The target is an ABM domain-containing protein from Cytophagales.

Target sequence: MFNYLGNFSTKKYNTINEYNQIKKYILLTIRTNPKSTLTMISRQWKCILKEDAQDQYINFLNHVVFKNARALPGFVHADILKRRTPDGLEFLVITLWESLESIEAFAGKDISKAMVPEEAQRMMVSFDKTVEHFEVL

Starting minibinder sequence: NPLSEEEKDFLVDEILEKYREYREAIQKGASAREIVAIRRELQEMLVFLVERNGGDKESVKEKLKTKFEKVSPDNSPNEEYILRMVDRL

Predicted structure:
Amino acid sequence: MFNYLGNFSTKKYNTINEYNQIKKYILLTIRTNPKSTLTMISRQWKCILKEDAQDQYINFLNHVVFKNARALPGFVHADILKRRTPDGLEFLVITLWESLESIEAFAGKDISKAMVPEEAQRMMVSFDKTVEHFEVL
Amino acid sequence: NPLSEEEKDFLVDEILEKYREYREAIQKGASAREIVAIRRELQEMLVFLVERNGGDKESVKEKLKTKFEKVSPDNSPNEEYILRMVDRL
């Protein structure tokens, strides 16, 4: 609800036409000179879940894991993907981060080691002991 | 062609509003497509400001910090993170 400097913007530009002309000029100039992007990191981890644990695990991820991740300034997004395999119900948990450094605030210094609490382990048949990290292009 | 001080002030205001939009989209769990689109626009604006300020990231960070202090007296960890985005450009 709060508008950053709404009064400042209105004060500097007295008409919406003036505002739109400046905005158009800046955006057009930006578009003609693309530069390297701030590379995000995709953090990916898999487990095989017990057949009856799907709703419980989704709830745990959303209300504990992702809630804690959203409190960190480097967090961007989370996805939960699933598929059936011959070994059971596979979950792929993907979180998107601004940098490897921002992941350390979530996962600690050894970001590649999976830290799976006993509560979550009880929902699983098996789980990856490592976590993979990829640069987003 | 360098930006005037007025154009810089305009762009800083727009960047801060875009950053607020970005953080709100994350906090409310918007789709990845929406969040990434906002982030891409924010990044383009930051790159443009740094380039038109002679590549001077420290001057850009100071302008952003000064604007945050005027608008948000409670100093938020989110303010600090946009400065880190500038550093990583």

The structures and binding effects described here, however plausible, are computed predictions rather than measurements.

## Mutant 1

The binder replacements p.Glu6Lys/p.Gln27Thr/p.Val71Trp together decrease predicted affinity, so the starting design remains the parent sequence, the one on which the next mutant is built. In helix 1, Lys6 gains a salt bridge to target Glu18, while Thr27 loses the glutamine's hydrogen bond to the backbone of target Arg70. Position 71, in helix 3, has no lasting contact before or after. The decrease cannot be assigned to any one replacement.

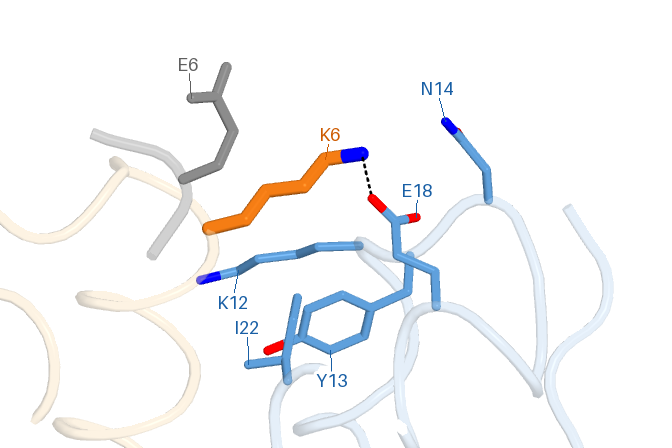
Replacement p.Glu6Lys, with the old side chain gray, the new one orange, and target residues including Glu18 and Ile22 blue. Each close-up shows one of several predicted models, with close polar atoms joined by dashes; the text goes by what most predictions agree on, which may be fewer bonds.

## Mutant 2

For p.Asp9Gln/p.Arg23Lys/p.Ala32Ile, the predicted effect is strongly negative. In the parent sequence, Arg23 hydrogen-bonds to the backbone of target Pro73, Ala32 rests against target His77, and Asp9 has no stable partner. The mutant cannot be placed reliably on the target, leaving the part played by each replacement unresolved.

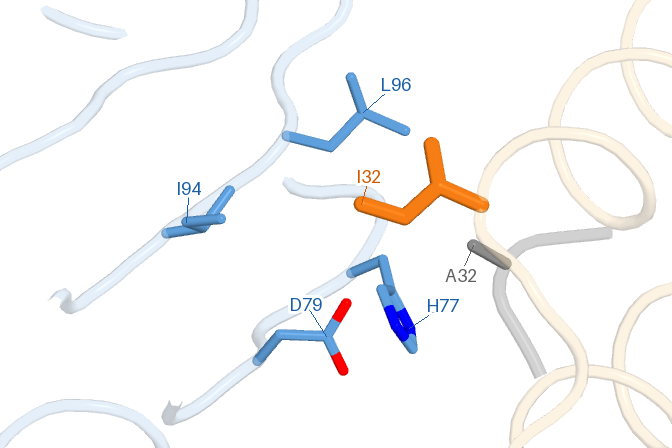
Replacement p.Ala32Ile with target His77, Asp79, Ile94 and Leu96.

## Mutant 3

Predicted affinity decreases with p.Ala32Gly/p.Asn78Ser/p.Met85Leu. Gly32 only grazes target His77, Ser78 loses a faint contact with target Pro73, and Leu85 hardly reaches target Leu38, against which the methionine lies. Thinner packing at several sites may explain the result, although binder Val36 gains a contact with target Met40.

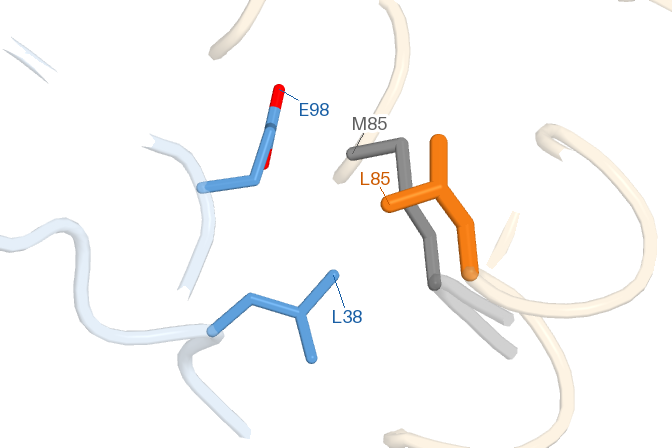
Replacement p.Met85Leu with target Leu38 and Glu98.

## Mutant 4

The single replacement p.Leu11Ile has a negative predicted effect. Neither side chain makes a persistent contact from this helix 1 position, so local contacts offer no explanation. Farther away, binder Arg88 loses its salt bridge to target Glu98, which may indicate an indirect cost.

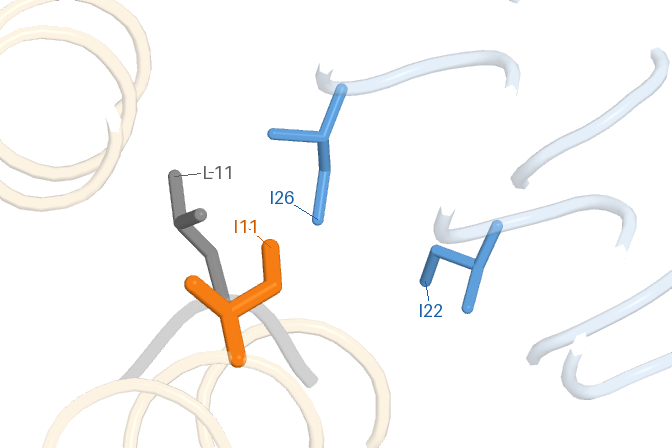
Replacement p.Leu11Ile with target Ile22 and Ile26.

## Mutant 5

On its own, p.Arg23Lys sharply decreases predicted affinity. The arginine lies against target Pro73 and hydrogen-bonds to its backbone, whereas lysine yields no dependable model of the complex. Since the charge is conserved, this target loop probably favors the longer reach and multiple hydrogen-bond donors of the guanidinium group. This replacement could by itself account for mutant 2.

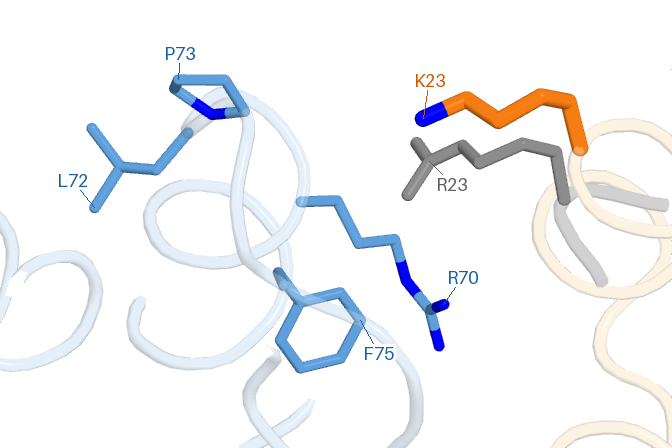
Replacement p.Arg23Lys with target Arg70, Leu72, Pro73 and Phe75.

## Mutant 6

The predicted effect of p.Tyr22Trp is strongly negative. Binder Tyr22 hydrogen-bonds to target Glu98 from helix 1, and with tryptophan the binding arrangement becomes uncertain. The indole is bulkier and holds its donor in a different place, so it may be unable to stand in for the phenolic hydroxyl.

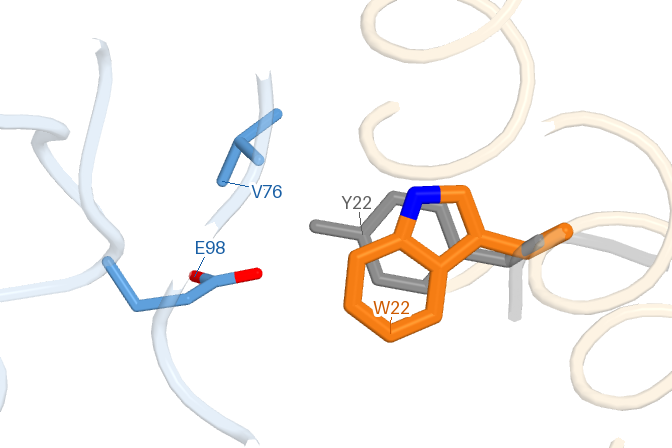
Replacement p.Tyr22Trp, overlaid on the earlier design's pose, with target Val76 and Glu98.

## Mutant 7

Combining p.Glu14Arg/p.Arg20Pro/p.Ile26Glu produces a large decrease in predicted affinity. In the parent sequence, Glu14 contacts target Tyr19, Ile26 meets target Phe75 and Val76, and Arg20 has no regular partner. No credible complex emerges for the mutant. Proline may disrupt helix 1, and a carboxylate suits a hydrophobic patch poorly, but these explanations cannot be separated.

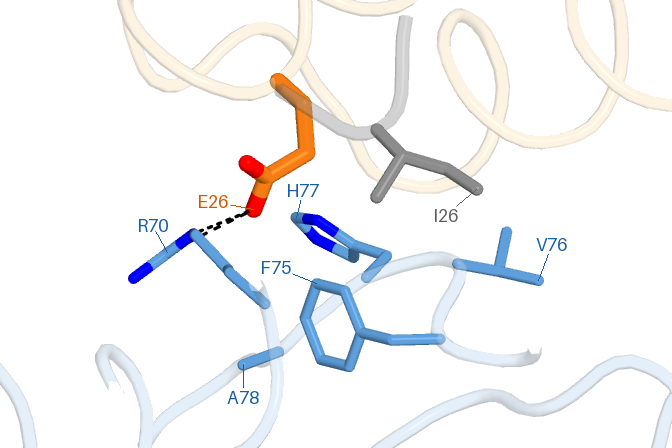
Replacement p.Ile26Glu with target residues including Phe75 and Val76.

## Mutant 8

With p.Glu17Lys/p.Gln27Ser/p.Ala32Lys, predicted affinity increases, and all three replacements enter the parent sequence. Lys32, in helix 2, retains the alanine's contact with target His77 and adds a salt bridge to target Asp79. Lys17 just brushes target Leu5, while Ser27 gives up the hydrogen bond to target Arg70. The new charge pair is a plausible source of the gain, although this mutant does not isolate it.

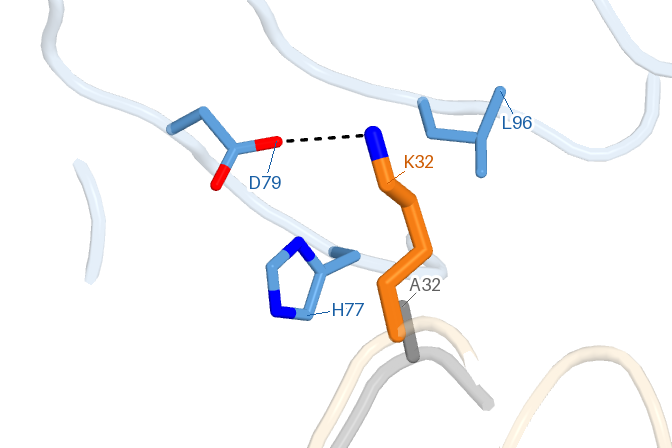
Replacement p.Ala32Lys with target His77, Asp79 and Leu96.

## Mutant 9

Introducing p.Lys32His has a strongly negative predicted effect. The lysine engages target His77 and Asp79, whereas the histidine mutant has no well-defined placement. Shorter, more rigid and mostly uncharged, histidine is probably unable to sustain the salt bridge. Because alanine is tolerated in the starting design, the ring may also fit poorly.

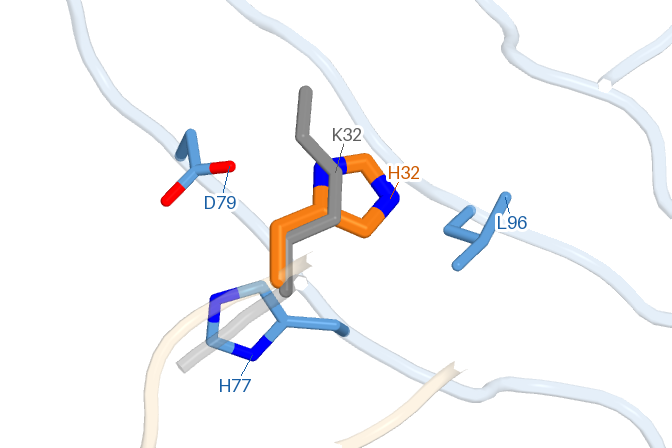
Replacement p.Lys32His with target His77, Asp79 and Leu96.

## Mutant 10

The replacement p.Arg39Asn decreases predicted affinity. From helix 2, the arginine links three target residues through a hydrogen bond to the Leu38 backbone, packing against Met40 and a salt bridge to Glu98. Asparagine keeps only the Met40 contact, presumably for lack of length and charge. The binder also shifts, and its Arg23 lets go of target Pro73.

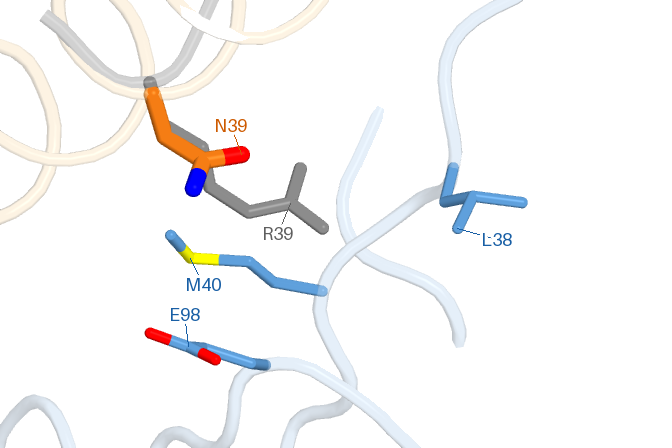
Replacement p.Arg39Asn with target Leu38, Met40 and Glu98.

## Mutant 11

Predicted affinity is essentially unchanged by p.Leu11Met, which is not carried forward. In the current parent sequence, Leu11 lies against target Ile26, and methionine does the same. Either hydrophobic side chain appears adequate for this contact.

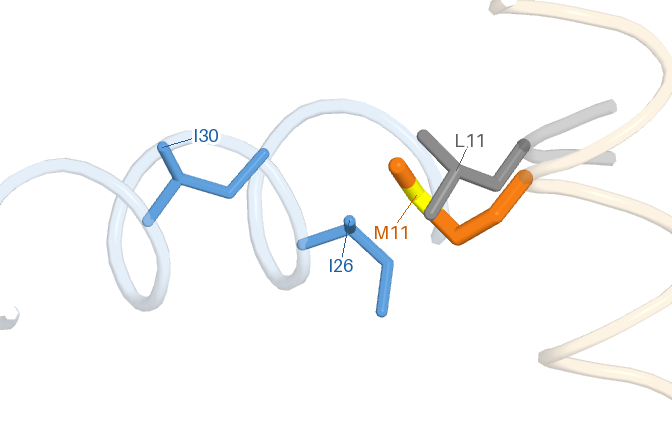
Replacement p.Leu11Met with target Ile26 and Ile30.

## Mutant 12

For p.Arg39Tyr, predicted affinity decreases steeply. Tyrosine contacts target Met40 and hydrogen-bonds to target Glu98, but supplies neither the arginine's salt bridge nor its bond to the backbone of target Leu38. As with asparagine, binder Arg23 separates from target Pro73. Arg39 may therefore help to set the binder's orientation, a role that new contacts elsewhere do not replace.

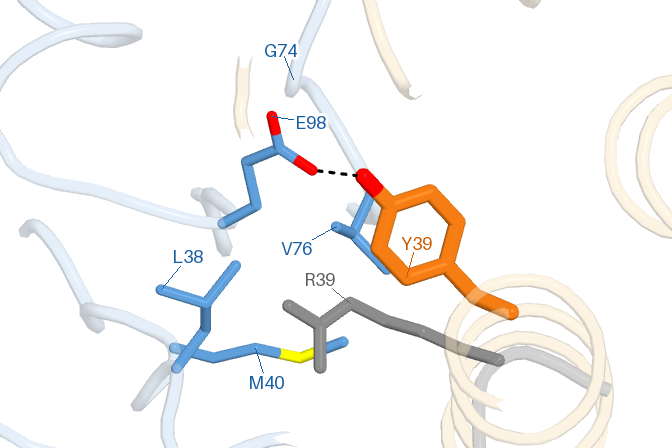
Replacement p.Arg39Tyr with target residues including Leu38, Met40 and Glu98.

## Mutant 13

In helix 4, p.Tyr81Phe has a negative predicted effect. Both rings sit against target Pro73, Gly74 and Glu98, so the immediate contacts do not explain the difference. The binder nevertheless moves, and its Phe10 leaves target Lys23 and Ile26, suggesting that the hydroxyl influences how the whole binder is seated.

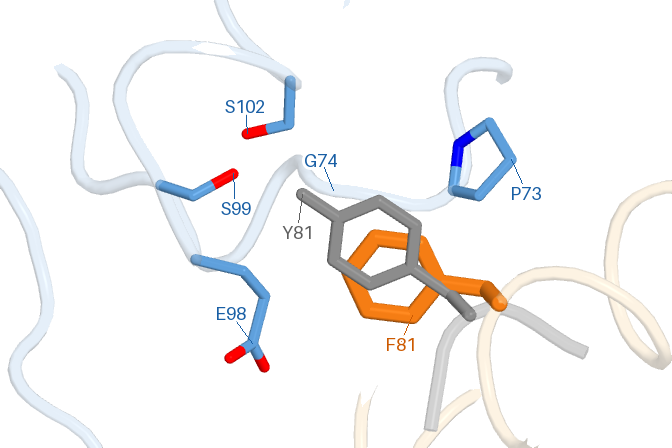
Replacement p.Tyr81Phe with target residues including Pro73, Gly74 and Glu98.

## Mutant 14

The replacement p.Ile26Leu greatly decreases predicted affinity. The binder's isoleucine rests on target Phe75 and Val76, but leucine leaves the complex poorly determined. The two are equal in size and similarly hydrophobic, which points to shape: branching farther from the backbone may put bulk where this patch cannot accept it.

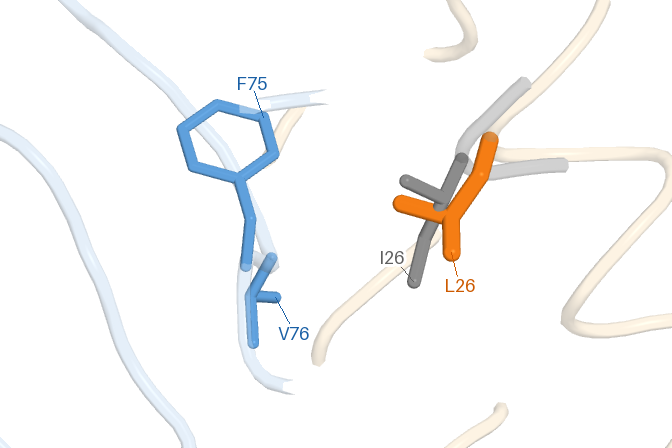
Replacement p.Ile26Leu, overlaid on the earlier design's pose, with target Phe75 and Val76.

## Mutant 15

Taken alone, p.Glu6Lys has a positive predicted effect and joins the parent sequence. The glutamate only skims target Lys12 and Tyr13, whereas lysine forms a salt bridge with target Glu18. Binder Glu7 also gains contacts with target Ile22 and Tyr25, and binder Arg52 hydrogen-bonds to that tyrosine. Complementary charge seems to secure the start of helix 1, so the decrease in mutant 1 probably arises from its other replacements or its different background.

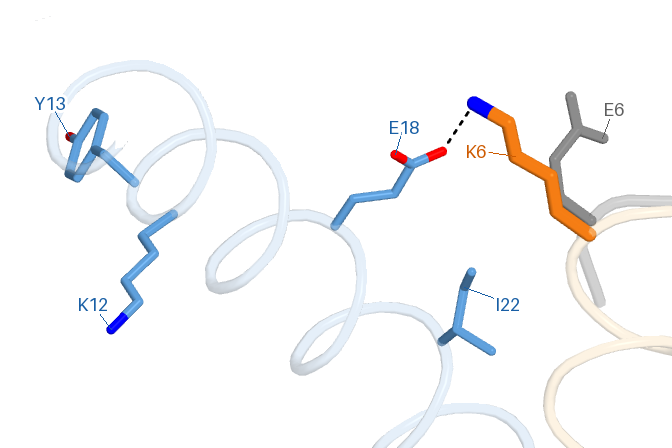
Replacement p.Glu6Lys with target Lys12, Tyr13, Glu18 and Ile22.

## Mutant 16

With p.Arg23Glu, the predicted effect is strongly negative. In this parent sequence, Arg23 hydrogen-bonds to the backbone of target Leu72, Pro73 and Phe75; the mutant gives no trustworthy complex. A carboxylate cannot donate to backbone carbonyls, and together with the lysine result this suggests a specific need for arginine's donor geometry.

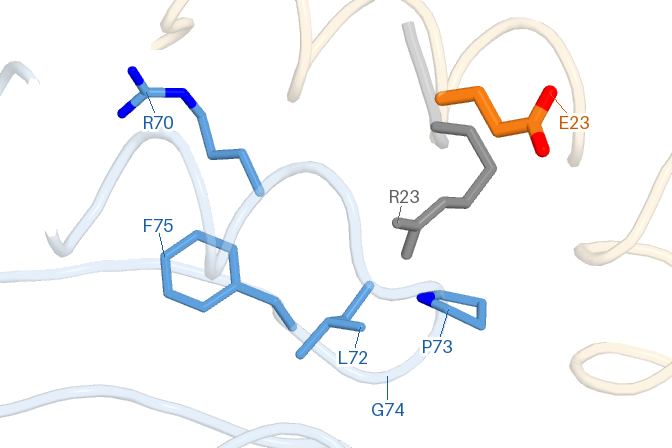
Replacement p.Arg23Glu, overlaid on the earlier design's pose, with target residues including Leu72, Pro73 and Phe75.

## Mutant 17

The helix 4 replacement p.Arg88His brings a large decrease in predicted affinity. Arginine lies along target Leu38, Glu98 and Ser99, holding Glu98 by both a salt bridge and a backbone hydrogen bond. Histidine makes only glancing contact with target Leu38 and Glu101. Losing that double attachment apparently outweighs the contacts gained along binder helix 2.

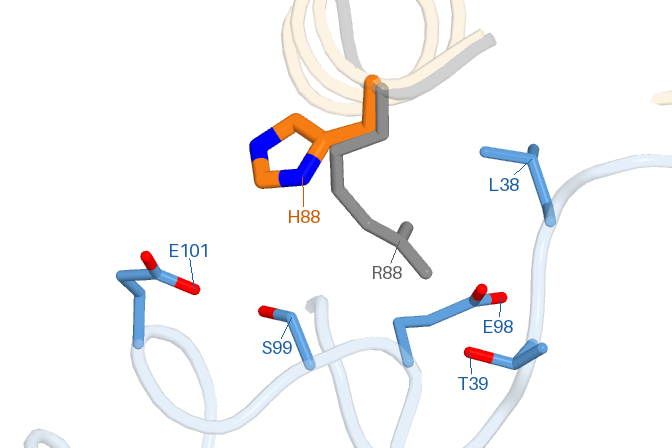
Replacement p.Arg88His with target residues including Leu38, Glu98 and Glu101.

## Mutant 18

Introducing p.Ile26Val increases predicted affinity, and the mutant becomes the parent sequence. Valine preserves the contacts with target Phe75 and Val76. Meanwhile, binder Lys32 gains a backbone hydrogen bond to target His77, and binder Arg39 adds packing against target Glu98. Unlike leucine, valine retains branching at the β-carbon, and its smaller size may let neighboring residues settle closer to the target.

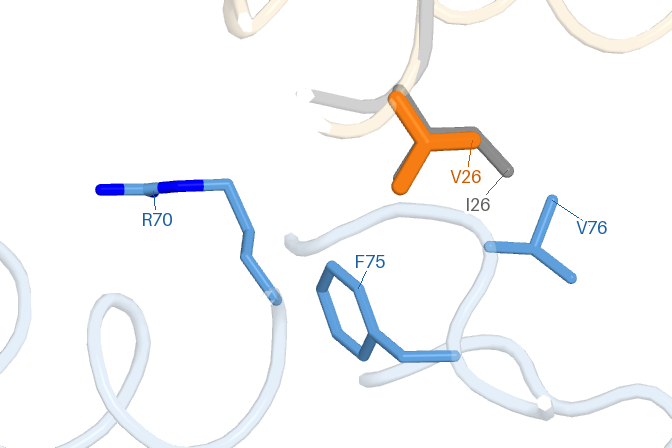
Replacement p.Ile26Val with target Arg70, Phe75 and Val76.

## Mutant 19

The predicted effect of p.Phe10Val/p.Glu44Asn/p.Tyr81His is negative, and the parent sequence is retained. Val10 loses the phenylalanine's contact with target Ile26. Asn44 exchanges a marginal contact with target Ile30 for hydrogen bonds to target Lys35 and Ser36, and His81 hydrogen-bonds to target Pro73 and Glu98 but no longer meets target Gly74 or Ser102. Binder Arg23 and Arg39 both lose hydrogen bonds to the target backbone, which may outweigh the new ones, though no single replacement can be blamed.

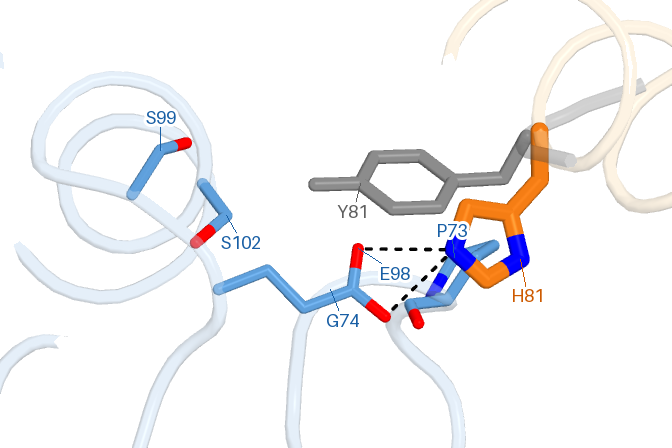
Replacement p.Tyr81His with target residues including Pro73, Gly74, Glu98 and Ser102.

## What the predictions favor

The best design overall is mutant 18, which carries p.Glu6Lys/p.Glu17Lys/p.Ile26Val/p.Gln27Ser/p.Ala32Lys. Its predicted affinity is far higher than that of the starting design, and its interface is modelled with confidence.

Final sequence: NPLSEKEKDFLVDEILKKYREYREAVSKGASKREIVAIRRELQEMLVFLVERNGGDKESVKEKLKTKFEKVSPDNSPNEEYILRMVDRL

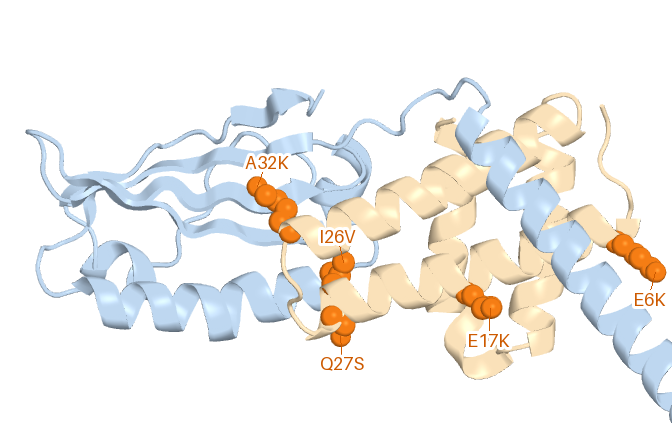
The final complex, with the target pale blue, the binder pale orange and the side chains that differ from the start as orange spheres.

The predictions favor a binder that surrounds target Glu98 and donates hydrogen bonds to the nearby loop backbones. Binder Arg39 and Arg88 do both, Tyr22 adds a bond to the same glutamate, and Arg23 holds the loop around target Pro73. Beside that loop, binder position 81 does better with tyrosine than with phenylalanine. A small, β-branched hydrophobic residue at binder position 26 suits target Phe75 and Val76, and lysines at binder positions 6 and 32 complement target Glu18 and Asp79, respectively.

Hydrophobic packing completes the modelled interface, with binder Phe10, Met45 and Phe48 along the target's helical surface from Tyr19 to Ile30, and binder Met85 and Leu89 on target Leu38, although none of these positions is varied alone.

The predictions disfavor replacing Arg23, Arg39 or Arg88 of the binder, even with lysine at position 23. They also disfavor tryptophan at 22, leucine at 26 and histidine at 32. At these sites, reach, branching and donor geometry appear to matter as much as broad chemical similarity.